Side-chain changes in a minibinder against natural cytotoxicity triggering receptor 3

The target is natural cytotoxicity triggering receptor 3 from Leptobrachium leishanense, possibly a single domain of it, with the sequence: MKFLSLLLSLIVSQSRMVNATVGDSVTLECNYTINSSINITLGWYKWYRHLLHGDEVSNTTGYYKGRVSMASPSDFIEKASASITLHNLNISDTGMYVCEVNINEIISGHGNGTFLNVTGETIGLFSEGICHIDCKNSRNRQIVFHFVV

The starting design is a minibinder of 64 residues: MREMVKRMPEEERKRFLFARAKRFLAENFKRSGTFLDTEPASDGRAYYVPFMASDGPLILNLPV

In silico complex, binder last:
Amino acid sequence: MKFLSLLLSLIVSQSRMVNATVGDSVTLECNYTINSSINITLGWYKWYRHLLHGDEVSNTTGYYKGRVSMASPSDFIEKASASITLHNLNISDTGMYVCEVNINEIISGHGNGTFLNVTGETIGLFSEGICHIDCKNSRNRQIVFHFVV
Amino acid sequence: MREMVKRMPEEERKRFLFARAKRFLAENFKRSGTFLDTEPASDGRAYYVPFMASDGPLILNLPV
């Protein structure tokens, strides 16, 4: 029985929530800790939208293409950081983001997820008929719903 | 080996490092992949070698 091998653990820590504004950039923090003195020789990390193993947050493909800055290789190995920065935020970026880390192909872990809350500029709510006309005539404006109450 | 790599021209250093990385990955992890066309960063003890495998990007901490 190899009970001692069950003591190797990887802890992945993420912030619970982050607020940001449309058009800004935000860092989604992810750090890992290994409970032993093993050398980190090979590793990877991934970020998923919504849930673990869901849609991958990638700078090279998909919805986030061109909007992601990844942790550098040295930050990942030396600083145990798998943090990413998401740029040019949209309201639709609001949601859960999960960080997963693998070390030496022997241990994996994931965080509990970060809820990113992206809020925008105020959008004036016009009456339904007028909004259609005004929205088309006001190309530089957005309609923002604020729940005042 | 460390001192020899530091004295090489940049292109020769990249070829040498990537050959070492390829062998190290195959022997120790049964992995292969495509390396970036830039010299990996180093902290003096190791090189941080990013590469793309069939299942995604990985980072190798290759000893000097």

The site of interest on the target includes the strand residues L42, G43, W44, Y45 and K46, the helical residues P73, S74, F76, I77 and E78, and the loop residues I40, T41, S72, N104 and E105. All structures and binding effects described here come from computation, and none has been measured. The starting design, for which the model finds no reliable bound position, is the first lead. Each round makes one change to the current lead and is judged against it.

The first round makes the change F24W in the binder's second helix, and predicted binding is weaker. Neither version settles on the target with any certainty, so there are no dependable contacts to explain why the larger ring fares worse. F24 stays.

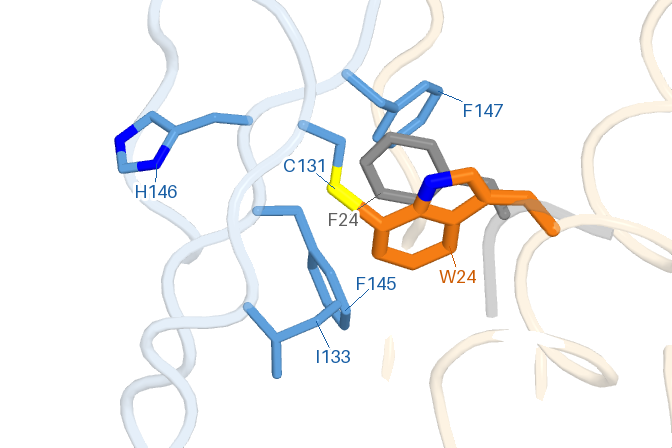
F24W, with the old binder laid onto the new pose near target C131, I133, F145, H146 and F147; in the close-ups the old side chain is gray, the new one orange and the target's residues blue. Dashes in these pictures mark polar contacts in a single prediction; the discussion ignores those that don't recur across predictions.

Binding is next evaluated for L58H, in the binder's second strand, which helps in the model. With leucine the complex is ill-defined, whereas with histidine it takes a definite shape, and the new ring rests against target L42 and W44. A flat side chain may fit beside this leucine and tryptophan better than a branched one. The variant becomes the current lead.

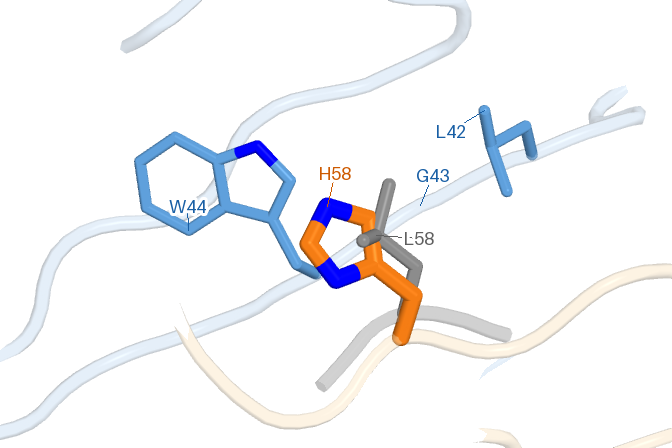
L58H beside target L42, G43 and W44.

With I59P, at the next position of that strand, the predicted interaction is severely undermined. Binder I59 makes a backbone-to-backbone hydrogen bond with target G43, while its side chain lies against target P73, F76 and I77. The proline variant has no dependable binding position. Proline lacks an amide hydrogen and fits poorly in a strand, so it probably disturbs the backbone pairing as well as the nonpolar packing. It is discarded.

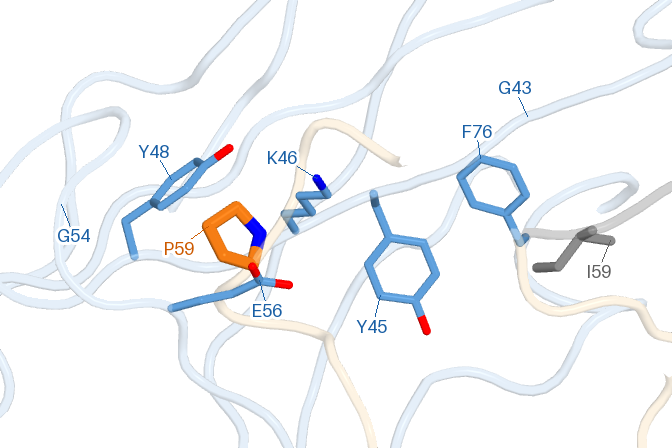
I59P, laid onto the earlier design's pose, with target G43, Y45, K46, Y48, G54, E56 and F76.

The computed effect of D55Q, in the loop preceding the second strand, is a large reduction in binding. Binder D55 is linked to target K46 by a backbone hydrogen bond, and with glutamine the model no longer places the binder reliably. Glutamine is both longer and uncharged, and this round cannot separate the two differences. D55 is retained.

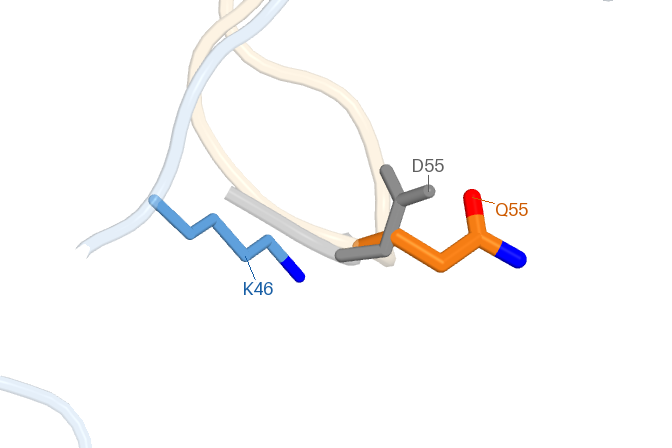
D55Q with target K46.

Bearing L25I in its second helix, the binder is predicted to bind less strongly. Binder L25 only grazes target L42, yet its isomer leaves the complex uncertain. So light a contact hardly explains the result, although isoleucine branches close to the backbone and may sit less comfortably in the helix. The lead keeps leucine.

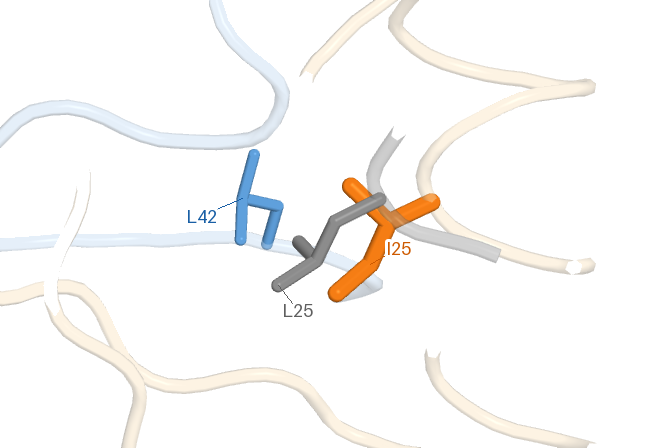
L25I near target L42.

Predicted binding after Y48W, in the binder's first strand, is about the same. The tyrosine lies across target P73, S74, I77 and E78 and forms a hydrogen bond with E78. Tryptophan still covers S74, I77 and E78 but gives up the P73 contact and the hydrogen bond. Either that bond contributes little or the broader ring makes up for it. With nothing gained, Y48 remains.

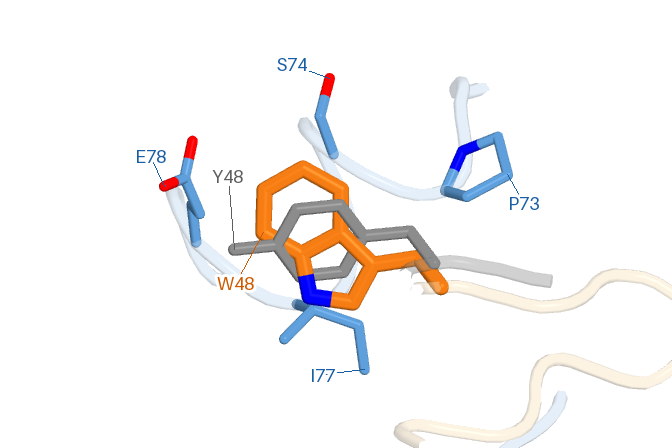
Y48W against target P73, S74, I77 and E78.

Evaluation of P57L, at the start of the binder's second strand, shows that it helps modelled binding. Proline and leucine each make only glancing contact with target W44, so the contacts do not account for the gain. One possibility is that removing proline lets the strand adopt a more favorable shape. L57 joins H58 in the current lead.

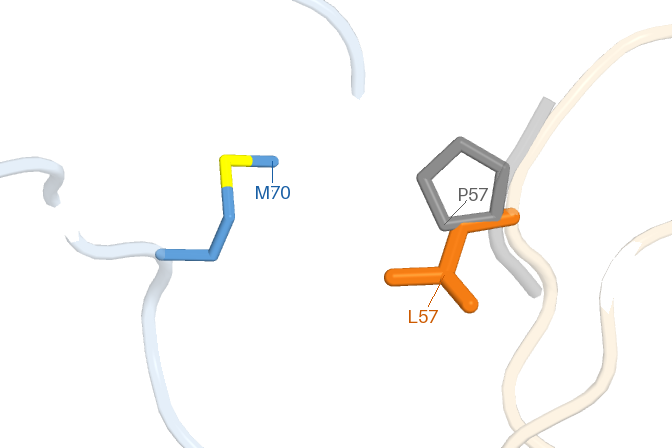
P57L with target M70.

Due to F51D, in the binder's first strand, the computed interaction is greatly weakened. The phenylalanine presses against target L42, and the aspartate variant cannot be placed with confidence. The likely cost is twofold, since a nonpolar contact is removed and a charge that prefers water is brought up to a leucine. F51 is kept.

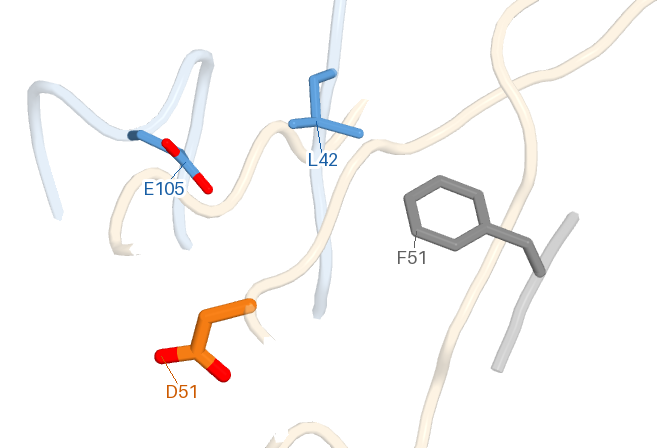
F51D, laid onto the earlier design's pose, with target L42 and E105.

Judged against the current lead, F29W in the binder's second helix reduces predicted binding. Both rings touch target T41, L42, N104 and E105, so the extra bulk finds no new partner. Elsewhere, binder N61 loses contact with target I77, which may reflect a small shift of the binder but does not establish a cause. The change is not adopted.

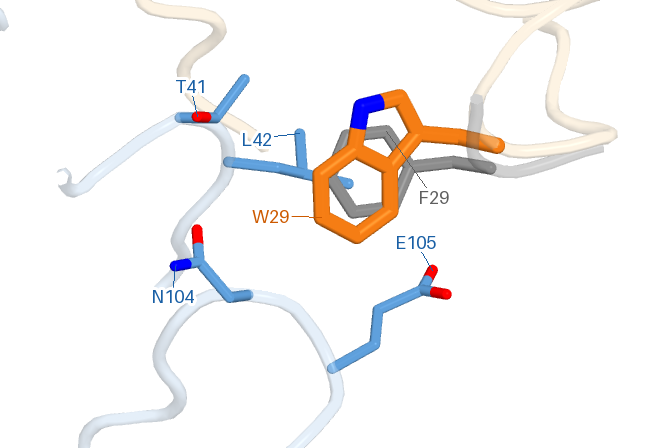
F29W among target T41, L42, N104 and E105.

Bearing I59S, the binder is expected to hold the target far less strongly. The model again loses the bound arrangement in which isoleucine pairs with target G43 and fills the space by target P73, F76 and I77. Unlike proline, serine can still offer normal backbone hydrogen bonds. Taken together, the two replacements suggest that the nonpolar bulk of isoleucine matters in its own right, and it stays.

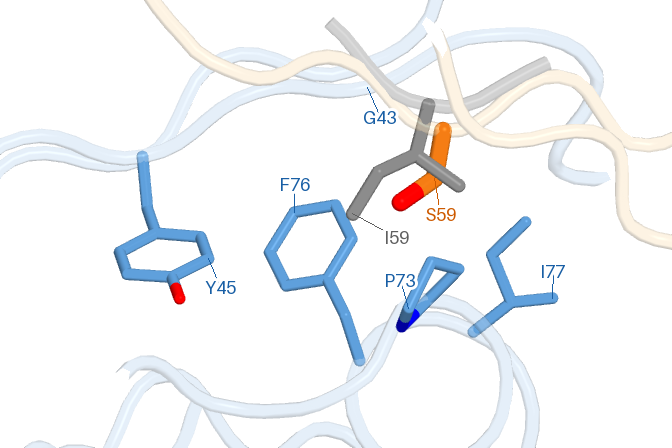
I59S with target G43, Y45, P73, F76 and I77.

Modelled binding after D55N is much weaker. Asparagine is close to aspartate in size and shape, yet the complex, with its backbone hydrogen bond to target K46, becomes as uncertain as it is with glutamine. Both replacements remove the negative charge, which may attract the lysine or help to set the shape of the binder's loop. The lead retains D55.

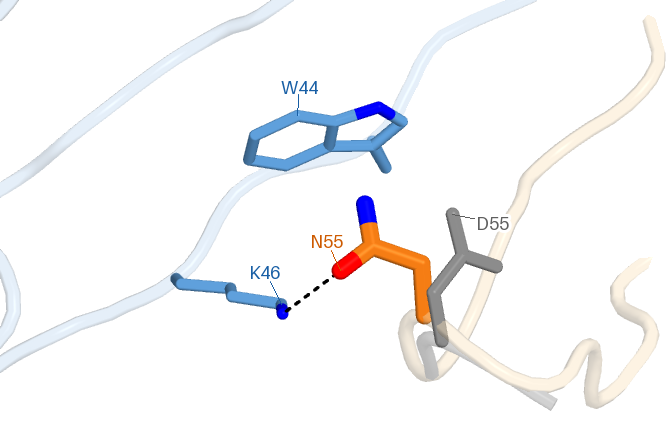
D55N near target W44 and K46.

When H58F is evaluated, it greatly helps predicted binding. Phenylalanine meets the same partners as histidine, target L42 and W44, but offers them a wholly nonpolar ring that should be easier to bury. The interface also adjusts at a distance. Binder E39 gains a hydrogen bond to target S74, binder S42 gains backbone and side-chain hydrogen bonds to target E78, and binder D43 is no longer close to the like charge of E78. Binder N61 loses its contact with target I77, so that loss need not be harmful. The binder appears to seat itself better overall, and the design with L57 and F58 becomes the current lead.

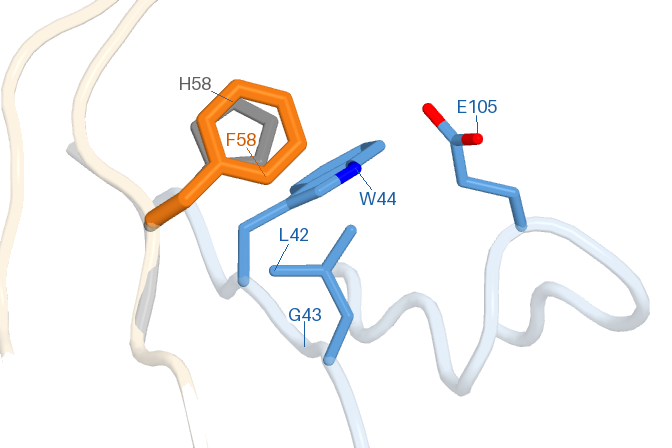
H58F with target L42, G43, W44 and E105.

With L60A, further along the second strand, the modelled interaction is badly undermined. The leucine rests on target T41, and cutting it back to a methyl group leaves no well-defined complex. Its bulk probably covers the threonine and may also support the binder's own fold. L60 is preserved.

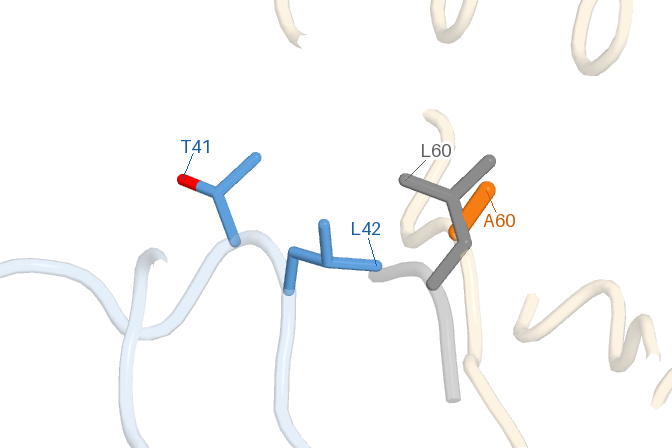
L60A, laid onto the earlier design's pose, with target T41 and L42.

The predicted effect of S42M, in a binder loop, is roughly neutral. Serine bonds to target E78 through both its backbone and its hydroxyl, while methionine keeps only the backbone hydrogen bond. The hydroxyl therefore seems dispensable, and the position has room for a longer side chain. The lead stays with serine.

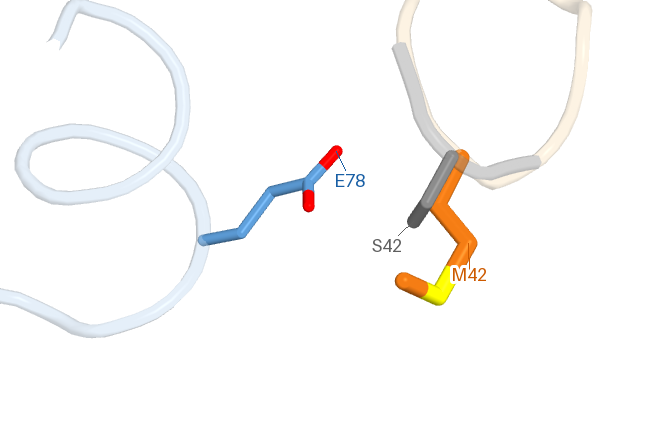
S42M beside target E78.

Carrying A41V in the same loop, the binder is computed to bind much less strongly. The alanine only brushes target E78, but with valine the binding position becomes unreliable. That faint contact offers little explanation, though a branched side chain could crowd the loop or alter its course. Valine is rejected.

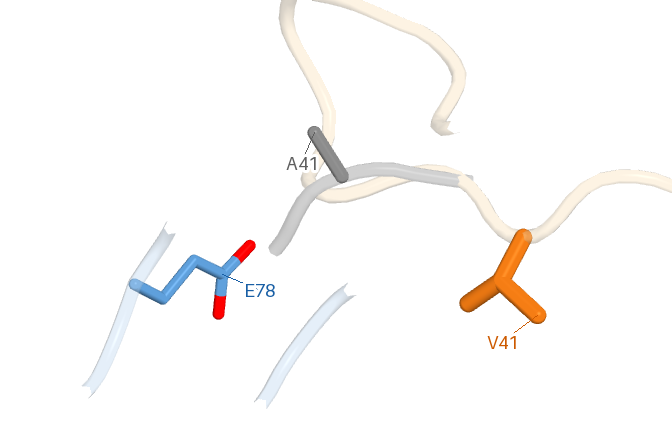
A41V, laid onto the earlier design's pose, with target E78.

Expected binding after A41S is essentially unchanged. Serine skims target E78 just as alanine does. Since a small polar residue is accepted where the larger, branched valine is not, size and shape appear to matter more here than polarity. A41 remains.

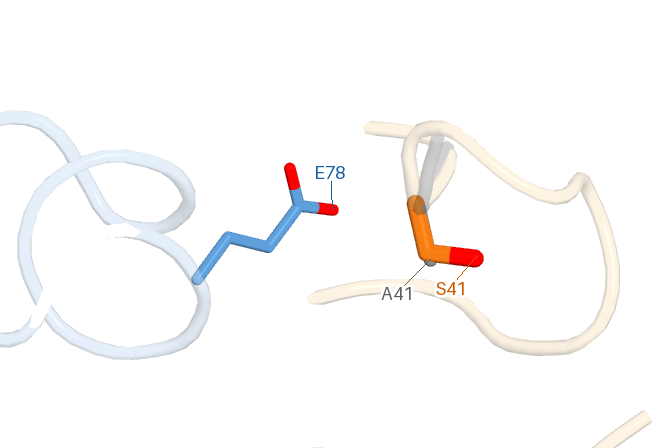
A41S beside target E78.

Binding is then evaluated for T34E, in a binder loop, which neither helps nor hurts in the prediction. Neither residue has a persistent contact with the target, so the added charge presumably has little to act on. The lead keeps T34.

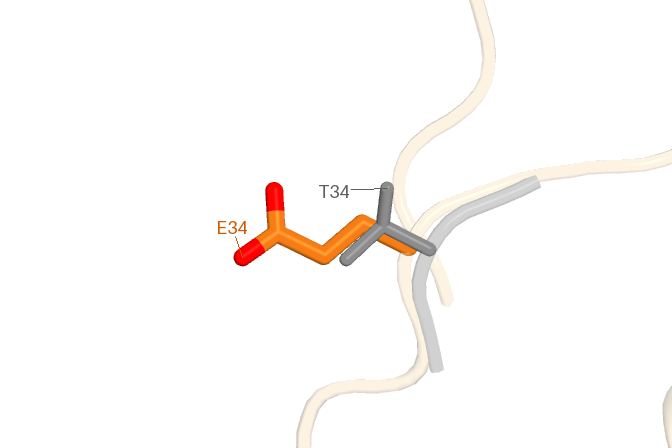
T34E, with no target residue close enough to be drawn.

Due to F58K, the predicted interaction is sharply weakened. Lysine still reaches target W44 but no longer meets target L42. Binder F29 loses contact with target E105, and the hydrogen bonds from binder E39 to target S74 and from the binder S42 backbone to target E78 disappear. Binder D43 is again near E78, and binder N61 returns to target I77, so much of the adjustment seen with phenylalanine is reversed. Across leucine, histidine, phenylalanine and lysine, the position appears to favor a flat ring, preferably a nonpolar one. F58 stays.

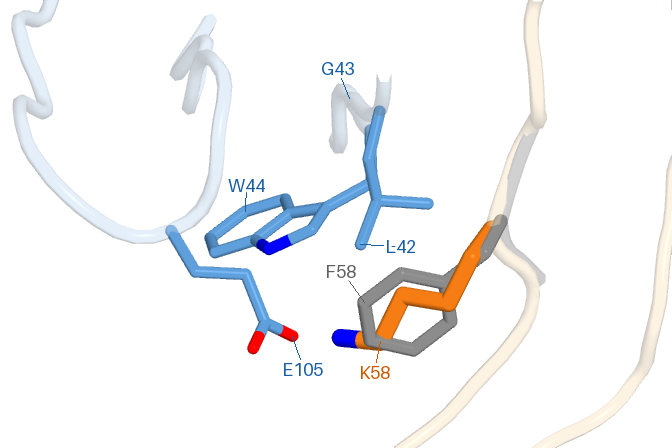
F58K with target L42, G43, W44 and E105.

The computed effect of F29W, now made on the lead containing F58, is about neutral. As before, both rings contact target T41, L42, N104 and E105. The same change is unfavorable alongside H58, so the improved interface may be more forgiving, although the contacts do not show why. Tryptophan offers no advantage in either setting, and F29 is kept.

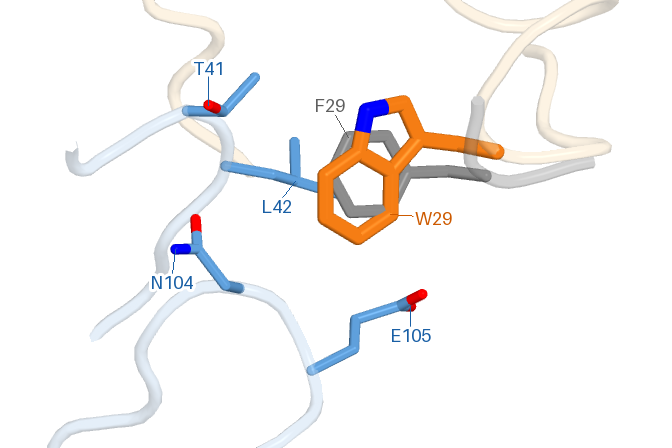
F29W in the design containing F58, with target T41, L42, N104 and E105.

The best design overall differs from the start by P57L and L58F, the latter reached by way of histidine. It is predicted to bind far better than the starting design, with a confidently modelled interface, and its sequence is: MREMVKRMPEEERKRFLFARAKRFLAENFKRSGTFLDTEPASDGRAYYVPFMASDGLFILNLPV

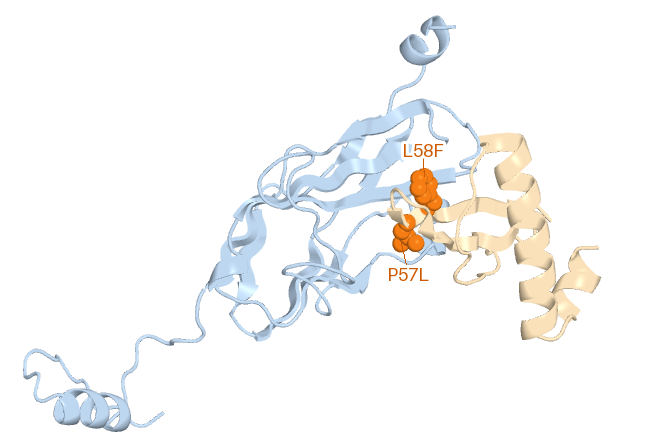
The whole final complex, with the target in pale blue, the binder in pale orange and the side chains that differ from the start as orange spheres.

For this target, the predictions favor a binder strand that pairs with the target's backbone, through I59 to target G43 and N61 to target T41, and that presents substantial nonpolar side chains. They favor phenylalanine at binder position 58 against target L42 and W44, isoleucine at 59 against target P73, F76 and I77, and leucine at 60 against target T41, with leucine preferred to proline at 57. Around this strand, binder F51 and F29 also cover target L42, an aromatic ring at binder position 48 lies along the target's helical residues, and aspartate is preferred at 55, beside target K46. Binder P50 against target P73 and the salt bridge from binder R31 to target E105 also feature in the model, but their importance is untested.

The predictions are tolerant of the changes tried at binder positions 34 and 42, and of losing either the Y48 or the S42 side-chain hydrogen bond to target E78. They favor a small residue at binder position 41 and leucine over isoleucine at 25, and show no benefit from enlarging rings to tryptophan. Above all, they argue against a charged residue at binder position 51 or 58, proline at 59, a small side chain at 59 or 60, and a neutral amide in place of D55.